# Side-chain replacements in a nanobody against a HigA antidote protein

Target, a bacterial addiction module antidote protein of the HigA family: MNNPAHAGELVSEWLDGLKEEGQAITITELAERIQVTRPLLSRIINGKAPVTADVALRLHDALGISADLLMRVQSKYSLWMESQKQRPQIQPFFVNC

Starting binder, a 119-residue nanobody (VHH): EVQLVESGGGVVQPGGSLRLSCAASGFPHNRYRGYWYRQAAGIERELIASITYRGDTYYVDSVKGRFTISRDNSENTMYLQMNSLRAEDTGLYYCAALGFTRDDYSLYWGQGTLVTVSS

A model of the two together, with the target as the first chain:
């Protein structure tokens, strides 16, 4: 998939949904609940830092969002972003996929 | 049930303009990341543009400055304004949407709308 979402976008969408249901949770409150710094959480939500497995589990515990889903989305994003960079030429051992 | 329905395709002369629409339904709170893809005959489907729920956009180089993706979250619709059309823009245009549905975060596709740029 080209141009996939960063996993932080999922977290942002989840929080927006809660806000529209009258259960707003600020970035500060979430960071305190999951015991990470607010700057780290802000960078994750803005797509400037990856969702790690540790953070995915903390987010699952606090919000109910699937940690497995967060990790799958983050992995697709990280692979796509890396593929857009200048990459070294690697000779395959075998010619066919 | 998620449904995406494209419209606005047609025949247009080079240099002309078209506006494509994608009516989306079935996403909770209408939250999805929107995409436009196109497929020319004999070629794999290619990404053209994307837009987040919050309105952040991405364009491939071949359409920058000519195409504009936008969305109206109140109408559950996203758009592709295509200006300065060229013959190589001819193809089947698909909208796609990535978002939550119940317990899944999935990509859904429309059926496509044909755009023909003929000299």
């Amino acid at each position: 998939m080209n141009n996939p979402a960063h996993a932080g976008e999922l977290v942002s969408e989840w929080l927006d949904g809660l806000k529209e249901e009258g259960q707003a949770i600020t970035i500060t409150e979430l960071a305190e609940r999951i015991q990470v710094t607010r700057p780290l959480l802000s960078r994750i939500i803005n797509g400037k830092a990856p969702v790690t497995a540790d953070v995915a589990l903390r987010l699952h515990d606090a919000l109910g969002i699937s940690a497995d889903l967060l990790m799958r989305v983050q992995s697709k994003y990280s692979l796509w972003m890396e593929s857009q960079k200048q990459r070294p030429q690697i000779q395959p051992f075998f010619v066919n996929c | 049930e998620v449904q995406l329905v494209e419209s606005g395709g047609g025949v247009v002369q080079p240099g002309g303009s078209l506006r494509l629409s994608c009516a989306a339904s079935g996403f909770p709170h209408n939250r999805y990341r929107g995409y436009w893809y196109r497929q020319a005959a004999g070629i794999e489907r290619e990404l053209i543009a994307s837009i987040t729920y919050r309105g952040d956009t991405y364009y491939v180089d071949s359409v920058k400055g000519r195409f504009t993706i936008s969305r109206d979250n109140s109408e559950n619709t996203m758009y592709l304004q295509m200006n300065s059309l060229r013959a190589e823009d001819t193809g089947l245009y698909y909208c796609a949407a990535l978002g939550f549905t119940r317990d899944d975060y999935s990509l859904y596709w429309g059926q496509g709308t044909l755009v023909t740029v003929s000299s």

The site combines the target's N-terminal loop (M1 to A5), an acidic helical stretch (E9, E13, D16, E20) and a hydrophobic helical patch (L10, W14, L69, V73). In the starting binder, R33, Y35, S50 and Y58 gather around target N3. Binder R31 and R33 meet the acidic residues, while F100 and Y105 cover the patch.

Every structure and binding outcome here is computed, so each is a plausible estimate and none is a measurement. Numbering is sequential along each chain and follows no antibody scheme. Residues belong to the binder unless marked as the target's, and the template is the best design at the time of each trial.

## Trial 1: Y35L+F100I

Here Y35L+F100I is examined, and predicted binding is greatly diminished. In the template, CDR1 Y35 touches target M1 and N3 and hydrogen-bonds to the latter's backbone, while CDR3 F100 rests on target L10, W14 and L69. The variant has no reliable pose. Losing the hydroxyl or either ring could be responsible.

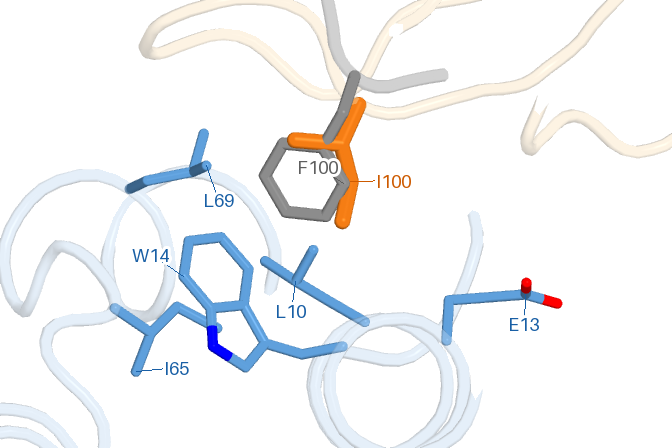
F100I near target L10, W14 and L69, with the old side chain gray, the new one orange and target residues blue. These views use one predicted model apiece and draw its polar contacts as dashes; some don't hold up in repeat predictions, and the text doesn't count them.

## Trial 2: R33Q+T52D

As a result of R33Q+T52D, much predicted affinity is lost. CDR1 R33 hydrogen-bonds to target N3 and forms a salt bridge with target E9, which CDR2 T52 only grazes. The variant cannot be placed with confidence. Glutamine removes a positive charge and aspartate adds a negative one, plausibly turning attraction to target E9 into repulsion.

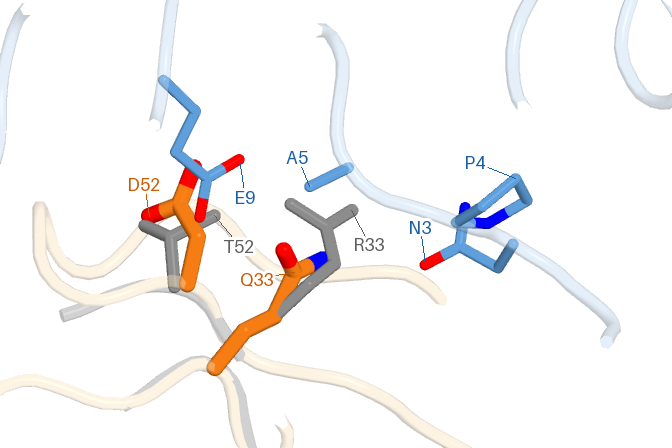
R33Q+T52D laid onto the template's pose, near target N3 and E9.

## Trial 3: R33T+Y105V

Judged against the template, R33T+Y105V confers far weaker predicted binding. Threonine lacks the reach and charge that R33 uses at target E9. Valine offers less surface than CDR3 Y105, which lies against target L10, L69 and V73. Both parts of the interface may suffer, but the new pose is too uncertain to tell.

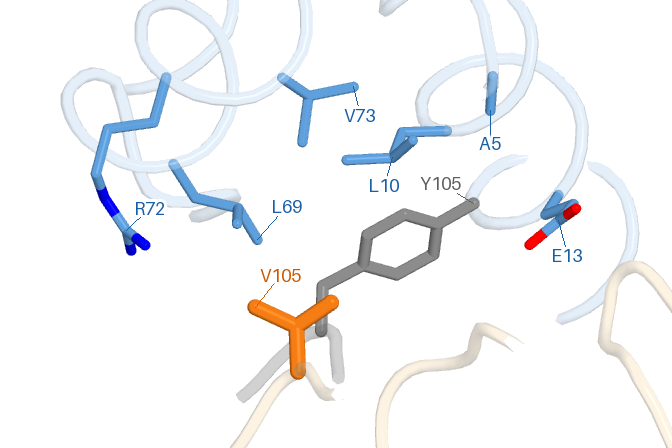
Y105V laid onto the template's pose, near target L10, L69 and V73.

## Trial 4: Y58L+Y105V

For the Y58L+Y105V variant, predicted binding deteriorates. CDR2 Y58 normally sits against target N3 and W80, and Y105 against the hydrophobic patch. No dependable pose emerges. Smaller aliphatic side chains may cover these surfaces less well than rings do.

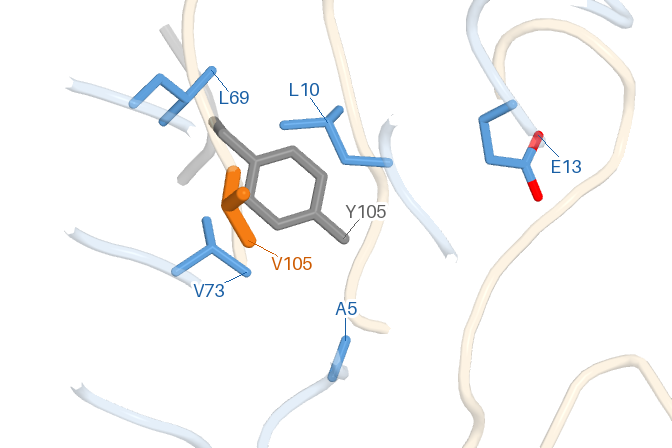
Y105V beside target L10, L69 and V73.

## Trial 5: Y53S+S106T

Y53S+S106T is predicted to leave the nanobody binding more tightly. In CDR2, Y53 has no stable contact, whereas S53 hydrogen-bonds to target E13. CDR3 position 106 makes no lasting contact in either form. Elsewhere, F100 trades target W14 and L69 for target A5 and E9, R102 picks up target W14, and Y105 leaves target L10.

A small hydrogen-bond donor plausibly suits the acidic helix, although the replacements are not tested separately. This variant becomes the template.

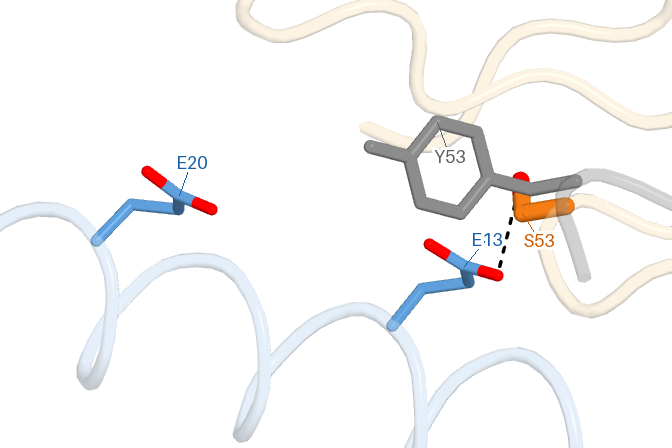
Y53S beside target E13 and E20.

## Trial 6: Y35L+S53R

Against the target, Y35L+S53R is predicted to perform far worse than the template. It removes the hydroxyls that bond to target E13 and the backbone of target N3, and its placement is unresolved. Arginine might seem suited to an acidic helix, but its effect cannot be separated from that of Y35L.

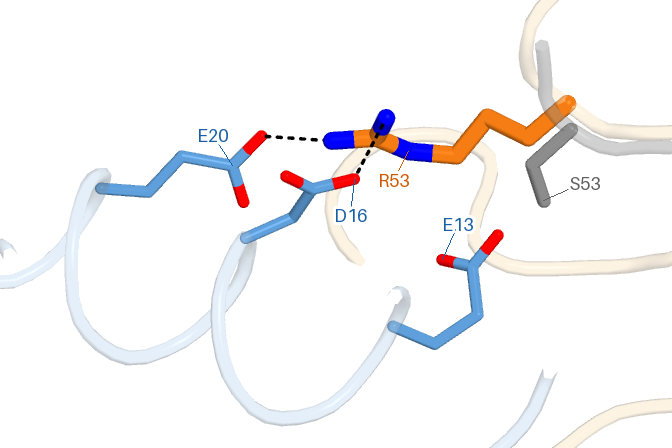
S53R beside target E13, D16 and E20.

## Trial 7: R33W+T101F+R102V

Here R33W+T101F+R102V is examined, and computed binding falls sharply. In the template's CDR3, T101 brushes target W14 and L69, and R102 leans on that tryptophan. The variant finds no convincing pose. Extra hydrophobic surface apparently cannot make up for losing R33's polar bonds to target N3 and E9.

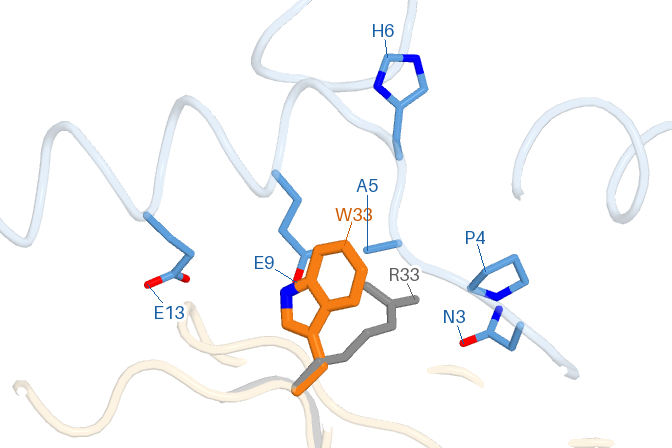
R33W laid onto the template's pose, near target N3, A5 and E9.

## Trial 8: R33N+R54K

With R33N+R54K, a large share of predicted affinity is lost. Asparagine cannot keep R33's salt bridge to target E9. Lysine preserves the charge of CDR2 R54, though perhaps not its hydrogen bond to target S12. The new contacts are uncertain, but the result fits a need for length and charge at position 33.

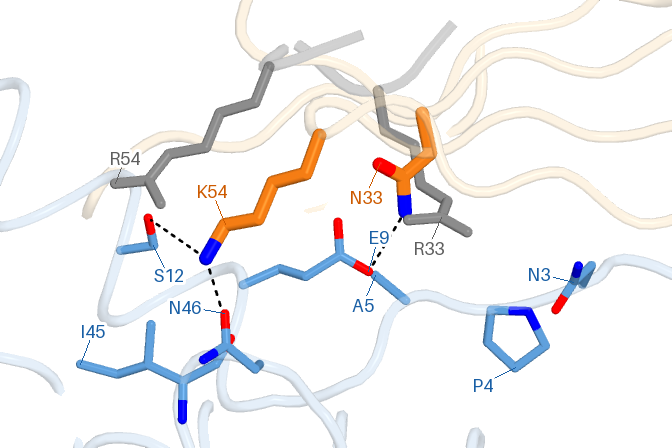
R33N+R54K beside target N3, E9 and S12.

## Trial 9: T52N+R102P

Judged against the template, T52N+R102P confers essentially no change in predicted binding. N52 lies against target E9 as T52 does, while P102 only skims target W14, S66 and L69.

Hydrogen bonds appear from H29 to target E20 and from the D103 backbone to target R72, and F100 exchanges target A5 for V73. Meanwhile R31 leaves target D16, and R54 releases target S12. Gains and losses may cancel, and the template is retained.

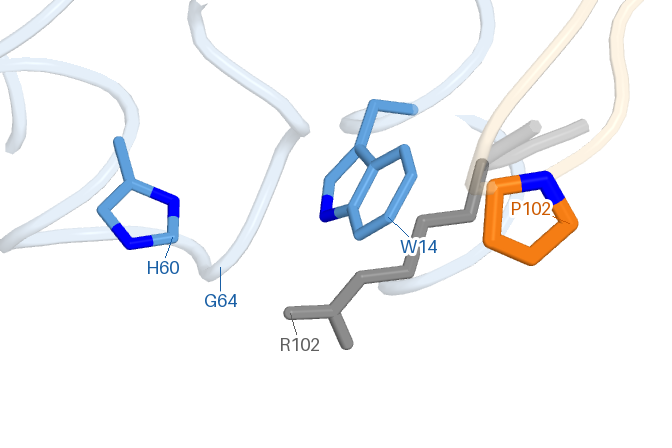
R102P beside target W14, H60 and G64.

## Trial 10: H29R+Y35V

For the H29R+Y35V variant, modelled binding deteriorates severely. CDR1 H29 touches target E20 in the template, so arginine could in principle pair there. Valine, however, cannot make Y35's hydrogen bond to the target N3 backbone. That is the likelier cause, though there is no trustworthy pose to confirm it.

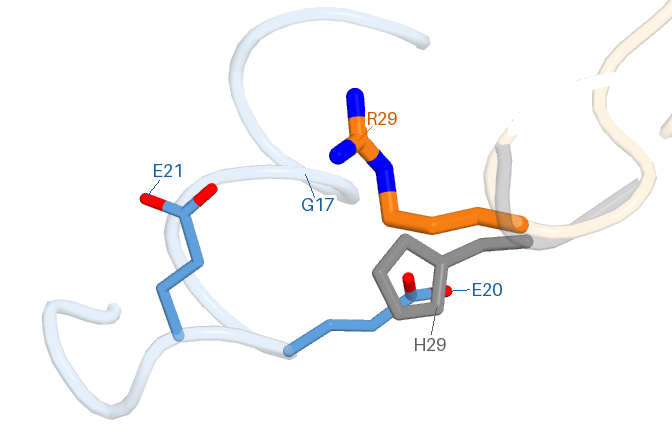
H29R beside target G17, E20 and E21.

## Trial 11: H29S+S53Y+R102P

H29S+S53Y+R102P is expected to leave the nanobody binding less tightly. S29 loses the contact with target E20, and Y53 the hydrogen bond to target E13. P102 gives up target W14 and only grazes target L69, from which Y105 also withdraws. Since R102P is tolerated alongside T52N, positions 29 and 53 are the stronger suspects.

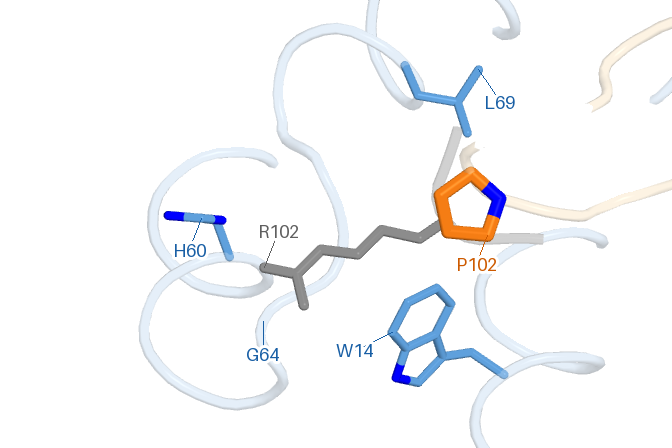
R102P beside target W14, G64 and L69.

## Trial 12: R54N+Y105F

Against the target, R54N+Y105F performs worse than the template in the prediction. N54 drops the hydrogen bond to target S12. F105 keeps target L69 and V73 but swaps target K76 for L10, and H29 gains a hydrogen bond to target E20. Shorter reach at position 54 or the missing hydroxyl at 105 may outweigh these additions.

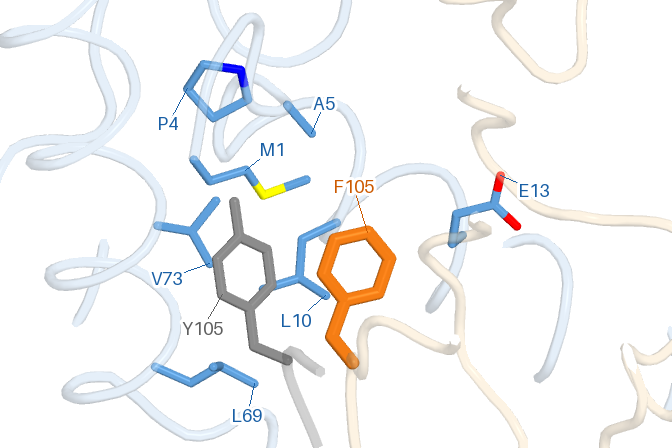
Y105F beside target L10, L69 and V73.

## Trial 13: Y35P+Y58R+F100M

Here Y35P+Y58R+F100M is examined, and predicted binding is much reduced. The tyrosines around target N3 disappear, along with the ring that lies on target A5, E9, L10 and E13. Proline may also disturb the strand that carries it. Without a settled pose, these effects cannot be told apart.

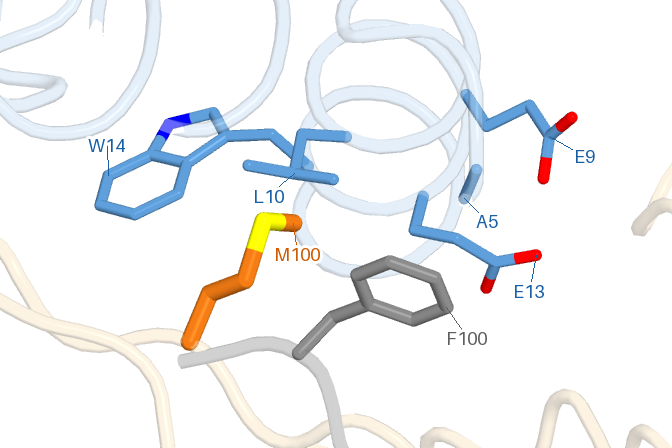
F100M beside target A5, E9, L10 and E13.

## Trial 14: R31G+R33S+L98F

As a result of R31G+R33S+L98F, computed affinity drops steeply. In the template, CDR1 R31 lies along target E13 and D16, R33 pairs with target E9, and CDR3 L98 touches target M1. The variant's position is unclear. Stripping positive charge from opposite the acidic helix is a likely cost, and phenylalanine may add crowding.

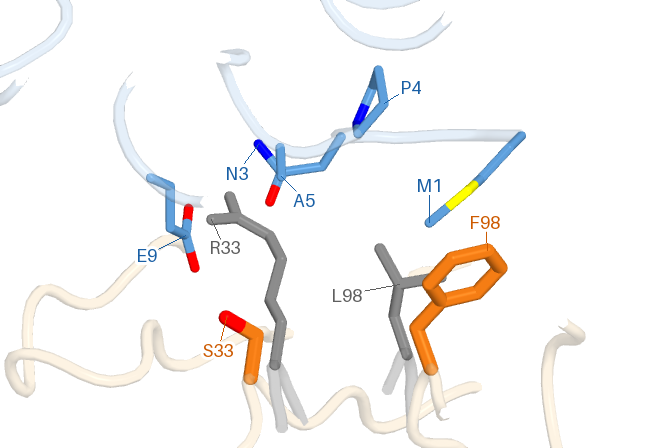
R33S+L98F laid onto the template's pose, near target M1, N3 and E9.

## Trial 15: Y35V+S50R

Compared with the template, Y35V+S50R confers greatly diminished predicted binding. Y35 and CDR2 S50 both hydrogen-bond to target N3 in the template, and no credible arrangement emerges for the variant. Valine has no hydroxyl, and arginine may be too large for the space that serine occupies.

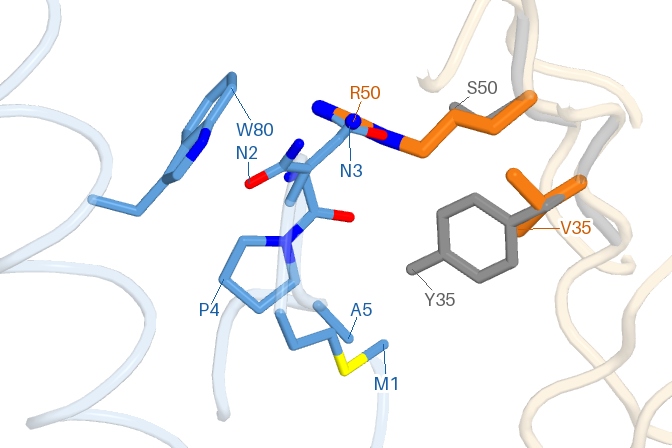
Y35V+S50R laid onto the template's pose, near target M1, N2, N3 and W80.

## Trial 16: Y35T+S50N+Y58F

For the Y35T+S50N+Y58F variant, binding is predicted to weaken. T35 and F58 make no persistent contact, N50 only brushes target N3, and R31 leaves target D16. All three original side chains engage target N3, so their exact reach and hydroxyl placement seem to matter more than general chemical similarity.

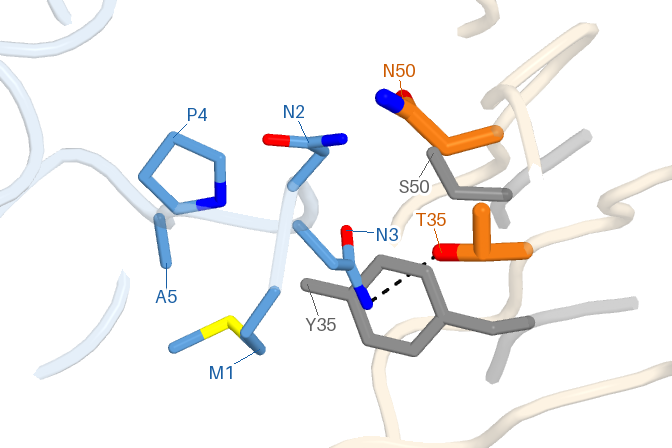
Y35T+S50N beside target M1 to A5.

## Trial 17: S50R+T101V

S50R+T101V is predicted to leave the nanobody binding far less tightly. S50 hydrogen-bonds to target N3, whereas T101 has only glancing contact with target W14 and L69. The variant has no well-defined pose. As in trial 15, arginine crowding the target's N-terminal loop is a reasonable inference.

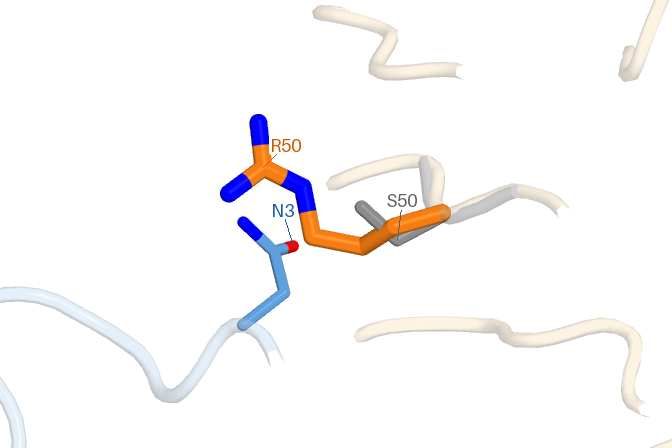
S50R laid onto the template's pose, near target N3.

## Trial 18: S50T+Y105M

Against the target, S50T+Y105M is predicted to perform better than the template. T50 keeps the hydrogen bond to target N3 while adding a methyl group. M105 retains target V73 and K76 but not L69.

R31 leaves target E13 and forms a salt bridge with target D16, and H29 loses target E20. S53 switches from target E13 to E9, bonding through both backbone and side chain. Better polar pairing may explain the gain, which cannot be assigned to either replacement alone. Both enter the template.

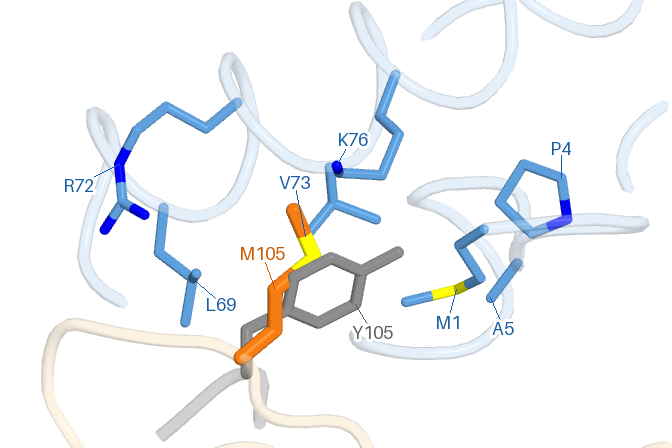
Y105M beside target L69, V73 and K76.

## Trial 19: G34A+G99Q+M105Y

Here G34A+G99Q+M105Y is examined, and predicted binding is enhanced. Positions 34 in CDR1 and 99 in CDR3 have no stable target contact before or after, and Y105 keeps target V73 while losing K76. These local contacts do not explain the gain.

Elsewhere, R54 gains a hydrogen bond to target N46, Y58 meets target N3, and R102 reaches target G64. Replacing flexible glycines may steady the loops that present these residues. All three replacements are carried forward.

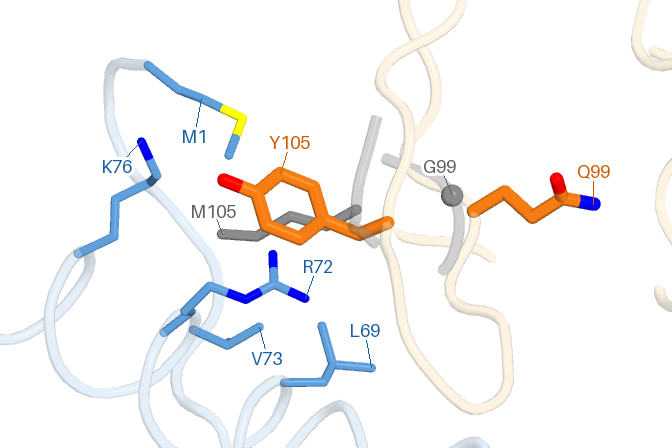
M105Y+G99Q beside target M1, R72, V73 and K76.

## The resulting design: G34A+S50T+Y53S+G99Q+S106T

The trial 19 variant ranks best overall. Its predicted binding is far better than that of the start, and its modelled interface is moderately confident.

Final sequence: EVQLVESGGGVVQPGGSLRLSCAASGFPHNRYRAYWYRQAAGIERELIATITSRGDTYYVDSVKGRFTISRDNSENTMYLQMNSLRAEDTGLYYCAALQFTRDDYTLYWGQGTLVTVSS

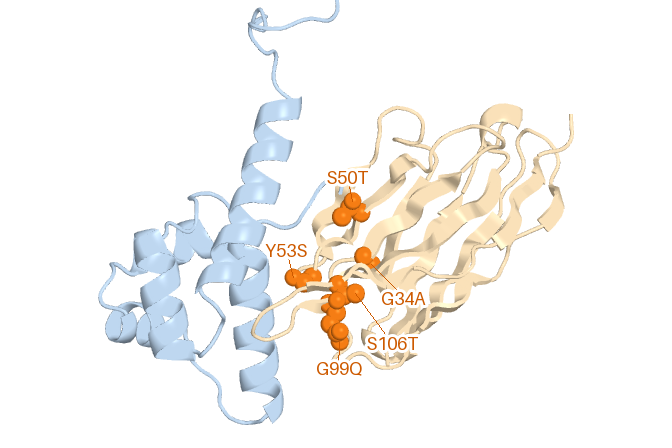
The whole final complex, with the target pale blue, the binder pale orange and side chains that differ from the start as orange spheres.

## What this target wants from a binder

The predictions favor a close polar fit around target N3. R33 bonds to the target's N-terminal loop and pairs with target E9, while Y35 bonds to the loop's backbone. A small hydroxyl side chain at position 50, threonine in the best design, joins Y58 against target N3. Framework L47 and CDR3 L107 cover target N2 and M1, respectively.

Along the acidic helix, they favor positive charge and hydrogen-bond donors: R31 at target D16, a small S53 at target E9, and H29 at target E13. The long R54 reaches target I45 and N46.

In CDR3, the best design sets aromatic F100 against target L10 and V73, with Y105 also on that valine. Methionine appears workable at 105 too. R102 lies against target W14 and G64, and D104 pairs with target R72. A34 and Q99 may help indirectly.

The predictions argue against replacing R33 or Y35, putting arginine at 50, shrinking 105 to valine, or giving up R54, Y58 or F100. Every variant with such a change ranks below its template. Each also carries other replacements, so the warning is firmest at positions 33 and 35, where many different combinations all weaken predicted binding.